Biochemist: The target is a head-closure protein from an unclassified Caudoviricetes virus: MAKTLPDIYISSEDGWVDLSSASSIPEGTRFDIQVKTSVWVLLHESNTKPSDTETSGRLLSNFPQPTSKATIPTGSLKIWAKARPAGAYTTAVLSLQEV

The starting binder is a nanobody, numbered sequentially along its chain: QVQLQESGGGLVQAGGSLRLSCAASGTTIEFMYLGWYRQAPGKQREWVAGITSDGNTEYADFVKGRFTISRDNAKNTVFLQMNSLKPEDTAVYYCNRAIGPHYPSTTPWGKGTQVTVSS

Computed backbone of the complex, before any changes:
Amino acid sequence: MAKTLPDIYISSEDGWVDLSSASSIPEGTRFDIQVKTSVWVLLHESNTKPSDTETSGRLLSNFPQPTSKATIPTGSLKIWAKARPAGAYTTAVLSLQEV
Amino acid sequence: QVQLQESGGGLVQAGGSLRLSCAASGTTIEFMYLGWYRQAPGKQREWVAGITSDGNTEYADFVKGRFTISRDNAKNTVFLQMNSLKPEDTAVYYCNRAIGPHYPSTTPWGKGTQVTVSS
């Protein structure tokens, strides 16, 4: 059942944020992510919180990247999101929708 | 990193009103979710109200339409209008940014502002 959820606000000082915990989406649920800001978001799938130095993942941004959206399939592990600052801008806004 | 300073607390009789302010510095609040929280002596801090970057608001059930959160991005400030105050509203009130409506951020808590409601 499709459902738009409250936006998620991740600042660079927040480190890795578990989207299930932050949004109340149960782990393993299919959902769409849209990054609404130019501050980049790195997504990483893992059952454990990634290290502060982890760089592997999908990189999303509303601008200048062509990819601002991701679909998380059913049965995925935890999805961790980390904001990557863009100059003076440090907060990314993510829209989440259950599909 | 944003720095947030609460003000506007004080002593008020039951049924009265107060308006709290949360002044931000260090960065703009334009893209932040901001919330008000409170902590009574001997109790855990609890969420009171939140406001999205687009101005959508949410409230805890115990305020029952008595409180109104608002923001003024030009002044870099968030407000909590508290009406019909009750003695059980007595607490230290804090503002902070949040990652989601019920998910706090890593930003350190400020000193808060004391609200005391006498019967």

Structural biologist: Every structure and effect we discuss comes from modelling, and none has been checked by experiment.

Biochemist: The first mutant is Pro101Ile + Tyr103Ile, in the binder's CDR3. What do those residues touch?

Structural biologist: Pro101 rests on the target's Pro6, and Tyr103 on its Ser21 and Ala22. The pair of changes is predicted to weaken binding sharply, leaving no reliable bound structure. Losing proline's rigidity or tyrosine's broad ring could be responsible. The starting design remains our reference.

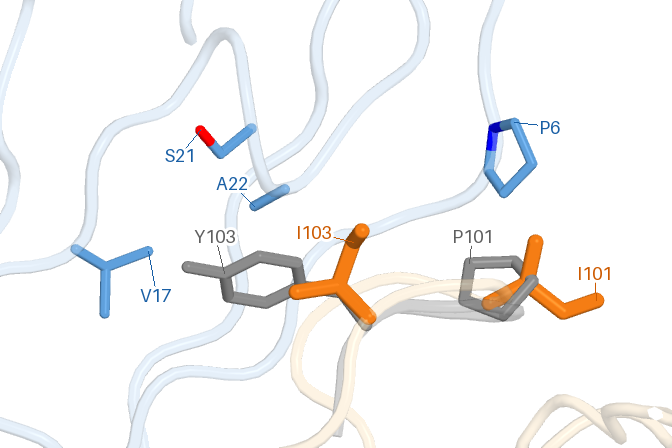
Pro101Ile + Tyr103Ile near target Pro6, Val17, Ser21 and Ala22, with old side chains gray, new ones orange and target residues blue. Here and below, any dashes link polar atoms that lie close in one sampled model; only those that persist from model to model count as bonds in the text.

Biochemist: What about Arg97Asn, also in CDR3?

Structural biologist: Arg97 lies against the target's Glu13 and forms salt bridges with it and Asp14. Asparagine is predicted to weaken binding greatly, and the complex becomes uncertain. A short, neutral side chain presumably cannot replace arginine's reach and charge beside these acids.

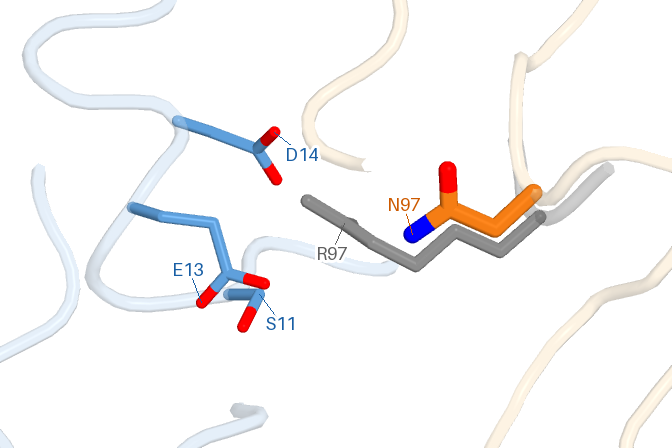
Arg97Asn, overlaid on the reference pose, with target Ser11, Glu13 and Asp14.

Biochemist: And Arg97Gln + Tyr103Phe?

Structural biologist: These alter the salt-bridging arginine and the ring on target Ser21 and Ala22. Together they are predicted to weaken binding severely, with no trustworthy placement. Glutamine is longer than asparagine but still neutral, which may suffice as an explanation. We can't judge the loss of tyrosine's hydroxyl separately.

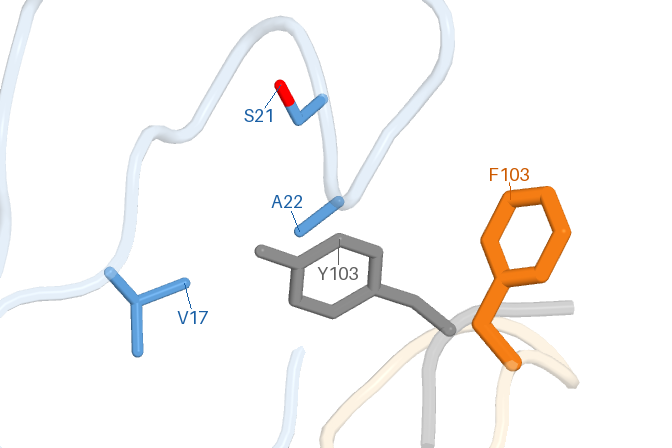
Tyr103Phe, overlaid on the reference pose, with target Val17, Ser21 and Ala22.

Biochemist: How does Ile99Pro fare?

Structural biologist: Ile99, in CDR3, packs against target Tyr9, Asp14 and Val17, and its backbone hydrogen-bonds to that of Tyr9. Proline is predicted to weaken binding drastically, and no convincing complex emerges. It lacks an amide hydrogen and restricts the chain, so it probably disrupts that backbone pairing.

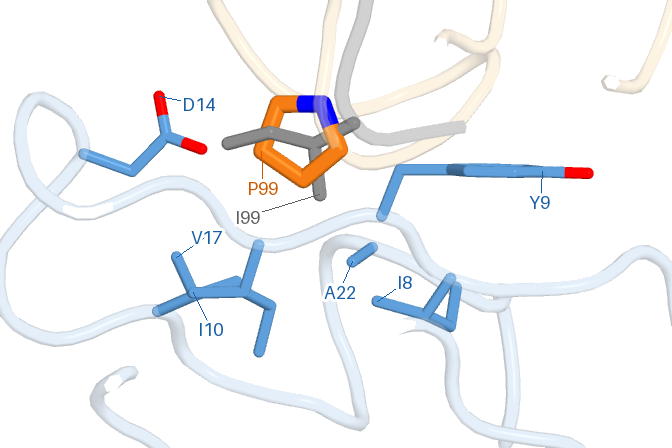
Ile99Pro with target Ile8, Tyr9, Ile10, Asp14 and Val17.

Biochemist: What happens with Arg97Phe?

Structural biologist: This replaces the partner of target Glu13 and Asp14 with an aromatic ring. It is predicted to weaken binding greatly, leaving the pose unresolved. Bulk apparently cannot stand in for positive charge here.

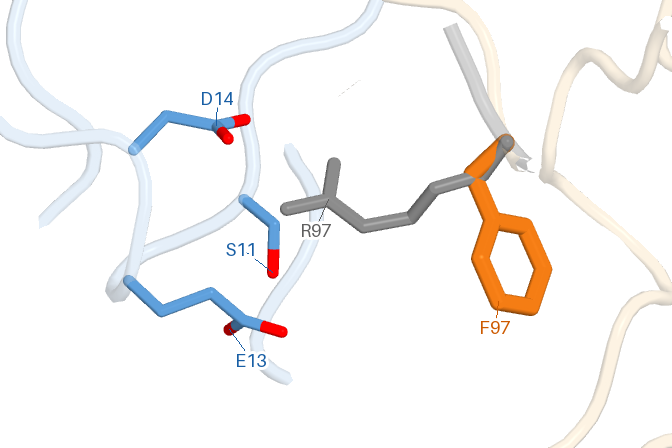
Arg97Phe, overlaid on the reference pose, with target Ser11, Glu13 and Asp14.

Biochemist: Next is Phe31Lys + Thr106Arg.

Structural biologist: Phe31, in CDR1, only grazes target Tyr9, Thr91 and Val93. Thr106, in CDR3, hydrogen-bonds to the target's Glu13 backbone and to Asp14, which it also packs against. The mutant is predicted to weaken binding, and its placement is unreliable. Arginine may fit poorly into threonine's close polar contacts, though the lysine could also contribute.

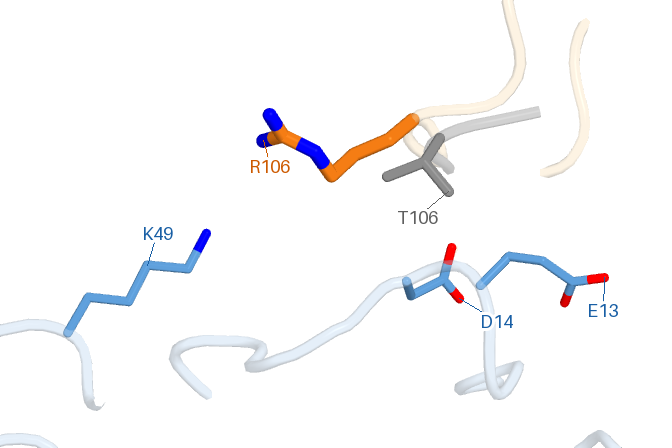
Thr106Arg with target Glu13, Asp14 and Lys49.

Biochemist: What about Arg97Leu + Ile99Val?

Structural biologist: Arg97 pairs with the target's acids, while Ile99 covers its Tyr9, Asp14 and Val17. This combination is predicted to weaken binding sharply, without a credible complex. Valine only trims a methylene group, so I suspect the lost charge, although neither change is isolated.

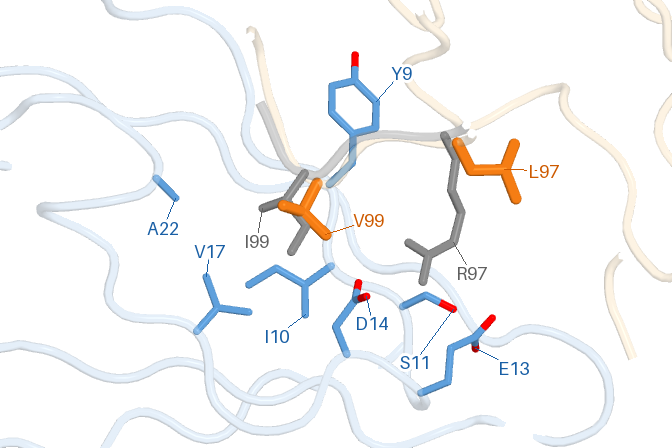
Arg97Leu + Ile99Val, overlaid on the reference pose, with target Tyr9, Glu13, Asp14 and Val17.

Biochemist: And Met32Tyr + Ile99Trp?

Structural biologist: Met32, in CDR1, brushes target Tyr9 and Thr91, and Ile99 lies along the Tyr9 strand. Introducing both rings is predicted to weaken binding severely. With no dependable structure, I can't tell whether one ring or their combination causes the trouble.

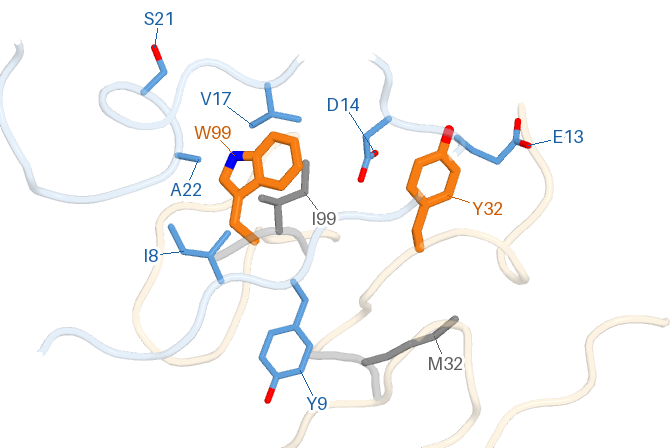
Met32Tyr + Ile99Trp with target Tyr9, Asp14, Val17, Ser21 and Ala22.

Biochemist: How about Tyr33Asp + Ile99Leu?

Structural biologist: Tyr33, in CDR1, and Ile99 both lean on the target's Tyr9. The mutant is predicted to weaken binding greatly, and its position is uncertain. Aspartate may be a poor neighbor for that ring, or leucine's different branching may spoil the fit.

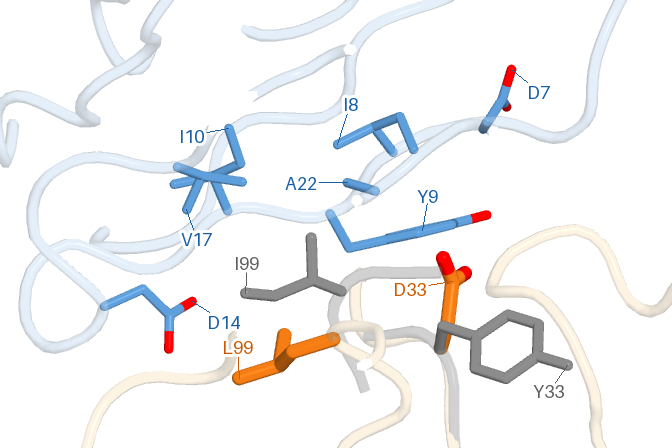
Tyr33Asp + Ile99Leu, overlaid on the reference pose, with target Asp7, Tyr9, Asp14 and Val17.

Biochemist: What does Arg97Ile + Tyr103Ile do?

Structural biologist: It changes the residues facing target Glu13 and Asp14 and target Ser21 and Ala22. It is predicted to weaken binding drastically, with no reliable pose. Either change could matter, but the result fits the other neutral replacements of Arg97.

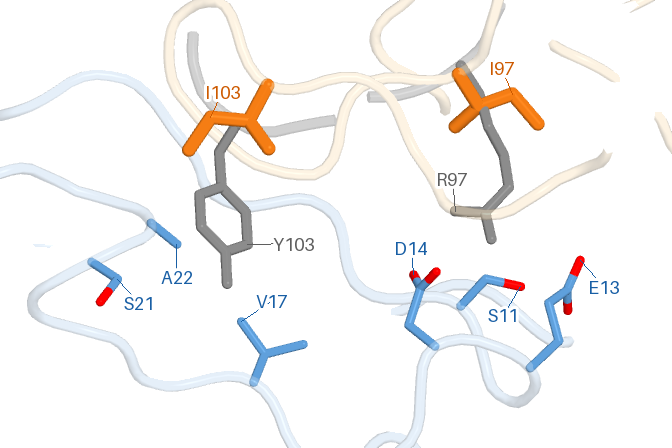
Arg97Ile + Tyr103Ile, overlaid on the reference pose, with target Glu13, Asp14, Ser21 and Ala22.

Biochemist: What about Thr106His?

Structural biologist: Threonine holds the target's Glu13 backbone and Asp14 through hydrogen bonds. Histidine is predicted to strengthen binding, and this mutant becomes the reference. His106 keeps a hydrogen bond from its own backbone to target Asp14, bonds to Asp14's backbone, and packs against both Asp14 and Val17. Binder Thr107 now meets target Glu13, while binder Ser53 loses its hydrogen bonds and packing with target Tyr9. The imidazole probably helps by combining hydrogen bonding with a flat face that reaches Val17.

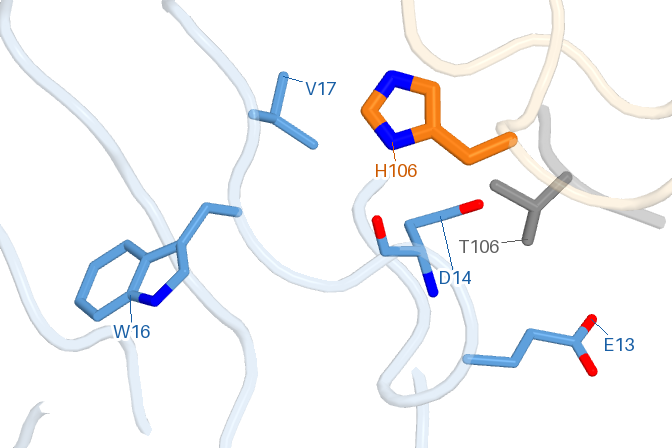
Thr106His with target Glu13, Asp14, Trp16 and Val17.

Biochemist: And Ile99Trp by itself, on this reference?

Structural biologist: Here Ile99 pairs with the target's Tyr9 backbone and touches its Asp14 and Val17. Tryptophan is predicted to leave binding about the same, so isoleucine stays. Trp99 retains those contacts, hydrogen-bonds to target Asp14 and extends to Ser21 and Ala22. Binder Val2, Glu30 and Phe31 gain contacts too. However, His106 loses its hydrogen bonds to target Asp14, and Tyr103 loses target Ser21, so gains and losses seem to cancel. The earlier result with Met32Tyr may therefore reflect that tyrosine, the combination or the different background.

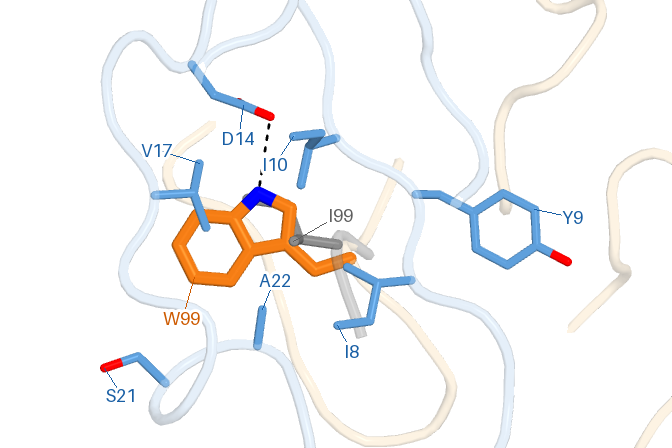
Ile99Trp with target Tyr9, Asp14, Val17, Ser21 and Ala22.

Biochemist: Next is Tyr33Pro + Ser105Gly.

Structural biologist: Tyr33 rests on target Tyr9, and Ser105, in CDR3, makes only glancing contact with target Asp14. The pair is predicted to weaken binding sharply, leaving no convincing complex. Glycine might loosen CDR3, but this mutant can't separate that from the proline's effect.

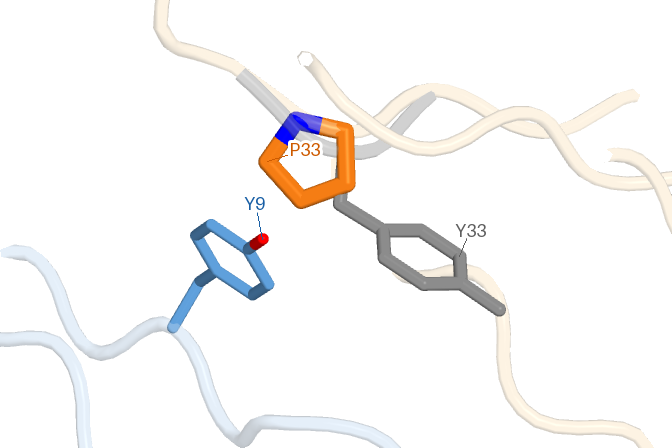
Tyr33Pro, overlaid on the reference pose, with target Tyr9.

Biochemist: What happens with Tyr103Gly?

Structural biologist: The tyrosine covers Ser21 and Ala22 on a target helix. Removing its side chain is predicted to weaken binding greatly, and the pose becomes unreliable. As a single change, this shows that the position matters, probably through packing, loop shape or both.

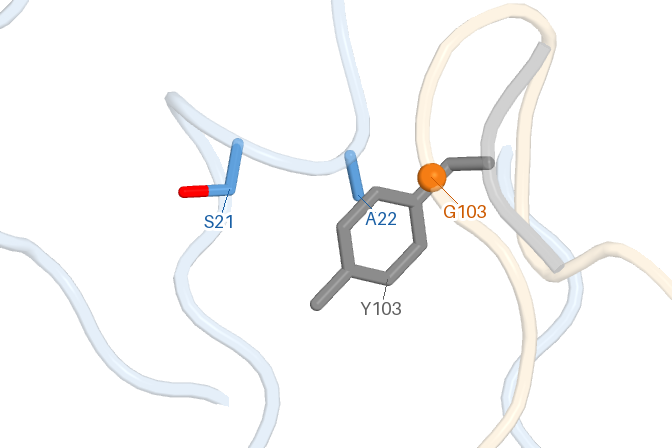
Tyr103Gly with target Ser21 and Ala22.

Biochemist: And His106Lys?

Structural biologist: Histidine hydrogen-bonds to target Asp14 and packs against it and Val17. Lysine is predicted to weaken binding, so histidine stays. Lys106 still packs on Asp14 and bonds to it through its own backbone, but loses Val17 and the bond to Asp14's backbone. It also approaches the target's Lys49. Repulsion and poorer packing plausibly outweigh the new contacts made by binder Phe31, Ser53 and Thr107. Similar repulsion could have affected the earlier arginine here.

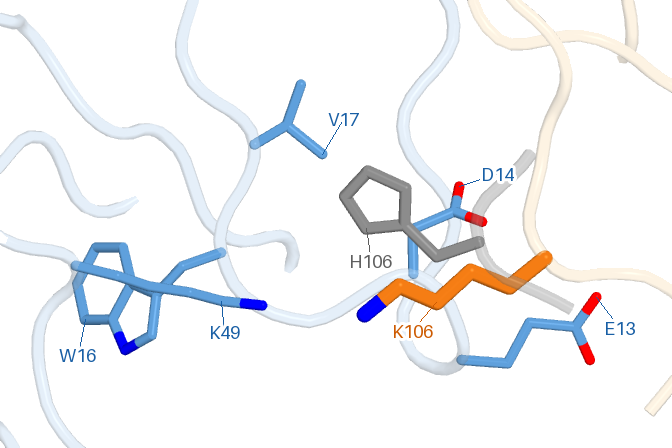
His106Lys with target Glu13, Asp14, Val17 and Lys49.

Biochemist: How does Tyr33Pro + Thr107Arg fare?

Structural biologist: Tyr33 contacts target Tyr9, while Thr107, in CDR3, sits against target Glu13. Together the changes are predicted to strengthen binding, and both enter the reference. Pro33 still packs on Tyr9, whereas Arg107 just skims Glu13 and Asp14. Extra positive charge near those acids may help, but no new salt bridge appears, and the contacts don't explain the gain. Neither change can take sole credit. Since proline is tolerated here, suspicion in its earlier pairing shifts toward Ser105Gly.

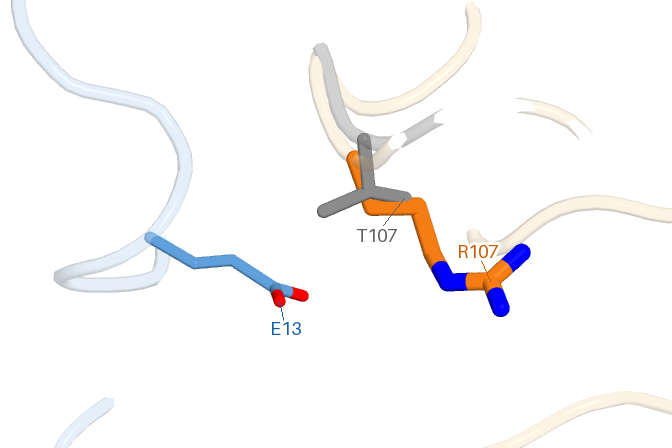
Thr107Arg with target Glu13.

Biochemist: What about Ser53Phe + Pro101Trp?

Structural biologist: Ser53, in CDR2, now hardly reaches target Tyr9, and Pro101 rests on target Pro6. The mutant is predicted to weaken binding, so the reference stands. Phe53 remains marginal, and Trp101 still packs on Pro6. Binder Ser105 gains a hydrogen bond to target Asp14, and Arg107 settles against target Glu13 as binder Gln1 leaves it. These contacts offer no clear explanation, though losing proline's constraint on the loop is a possibility.

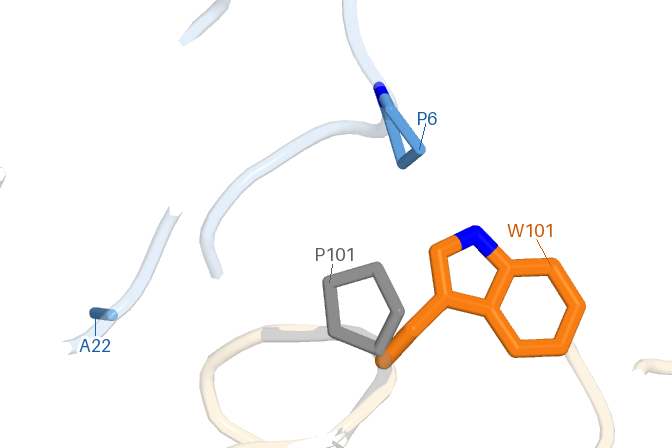
Pro101Trp with target Pro6 and Ala22.

Biochemist: Which design comes out best overall?

Structural biologist: The one carrying Tyr33Pro + Thr106His + Thr107Arg. It is predicted to bind far more strongly than the starting design, although confidence in its modelled interface is only moderate.

Its sequence is: QVQLQESGGGLVQAGGSLRLSCAASGTTIEFMPLGWYRQAPGKQREWVAGITSDGNTEYADFVKGRFTISRDNAKNTVFLQMNSLKPEDTAVYYCNRAIGPHYPSHRPWGKGTQVTVSS

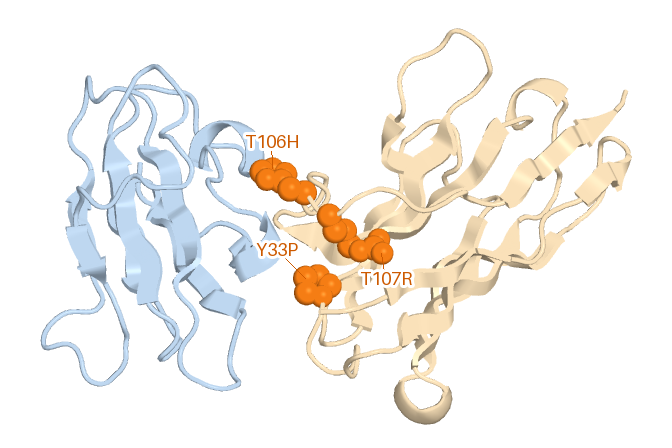
The final complex, with the target pale blue, the binder pale orange and side chains that differ from the start as orange spheres.

Biochemist: So what does this target want from a binder?

Structural biologist: The predictions favor an interface carried mostly by CDR3. They favor arginine at binder position 97, bridging target Glu13 and Asp14. Position 99 needs a backbone able to pair with target Tyr9 and a hydrophobic side chain over Val17; isoleucine serves, and tryptophan does about as well alongside His106. At 106, histidine is the best residue tried, combining hydrogen bonds to target Asp14 with packing on Val17. Tyr103 is worth keeping against target Ser21 and Ala22, as is Pro101 against target Pro6, although that proline is never changed alone. Pro33 on target Tyr9 and Arg107 near the acids are favored as a pair.

The predictions argue against neutral residues at 97, proline at 99, glycine at 103 and, less certainly, glycine at 105. They also disfavor long, positive side chains at 106: the target's acids invite positive charge, but at that position it can end up beside the target's own Lys49.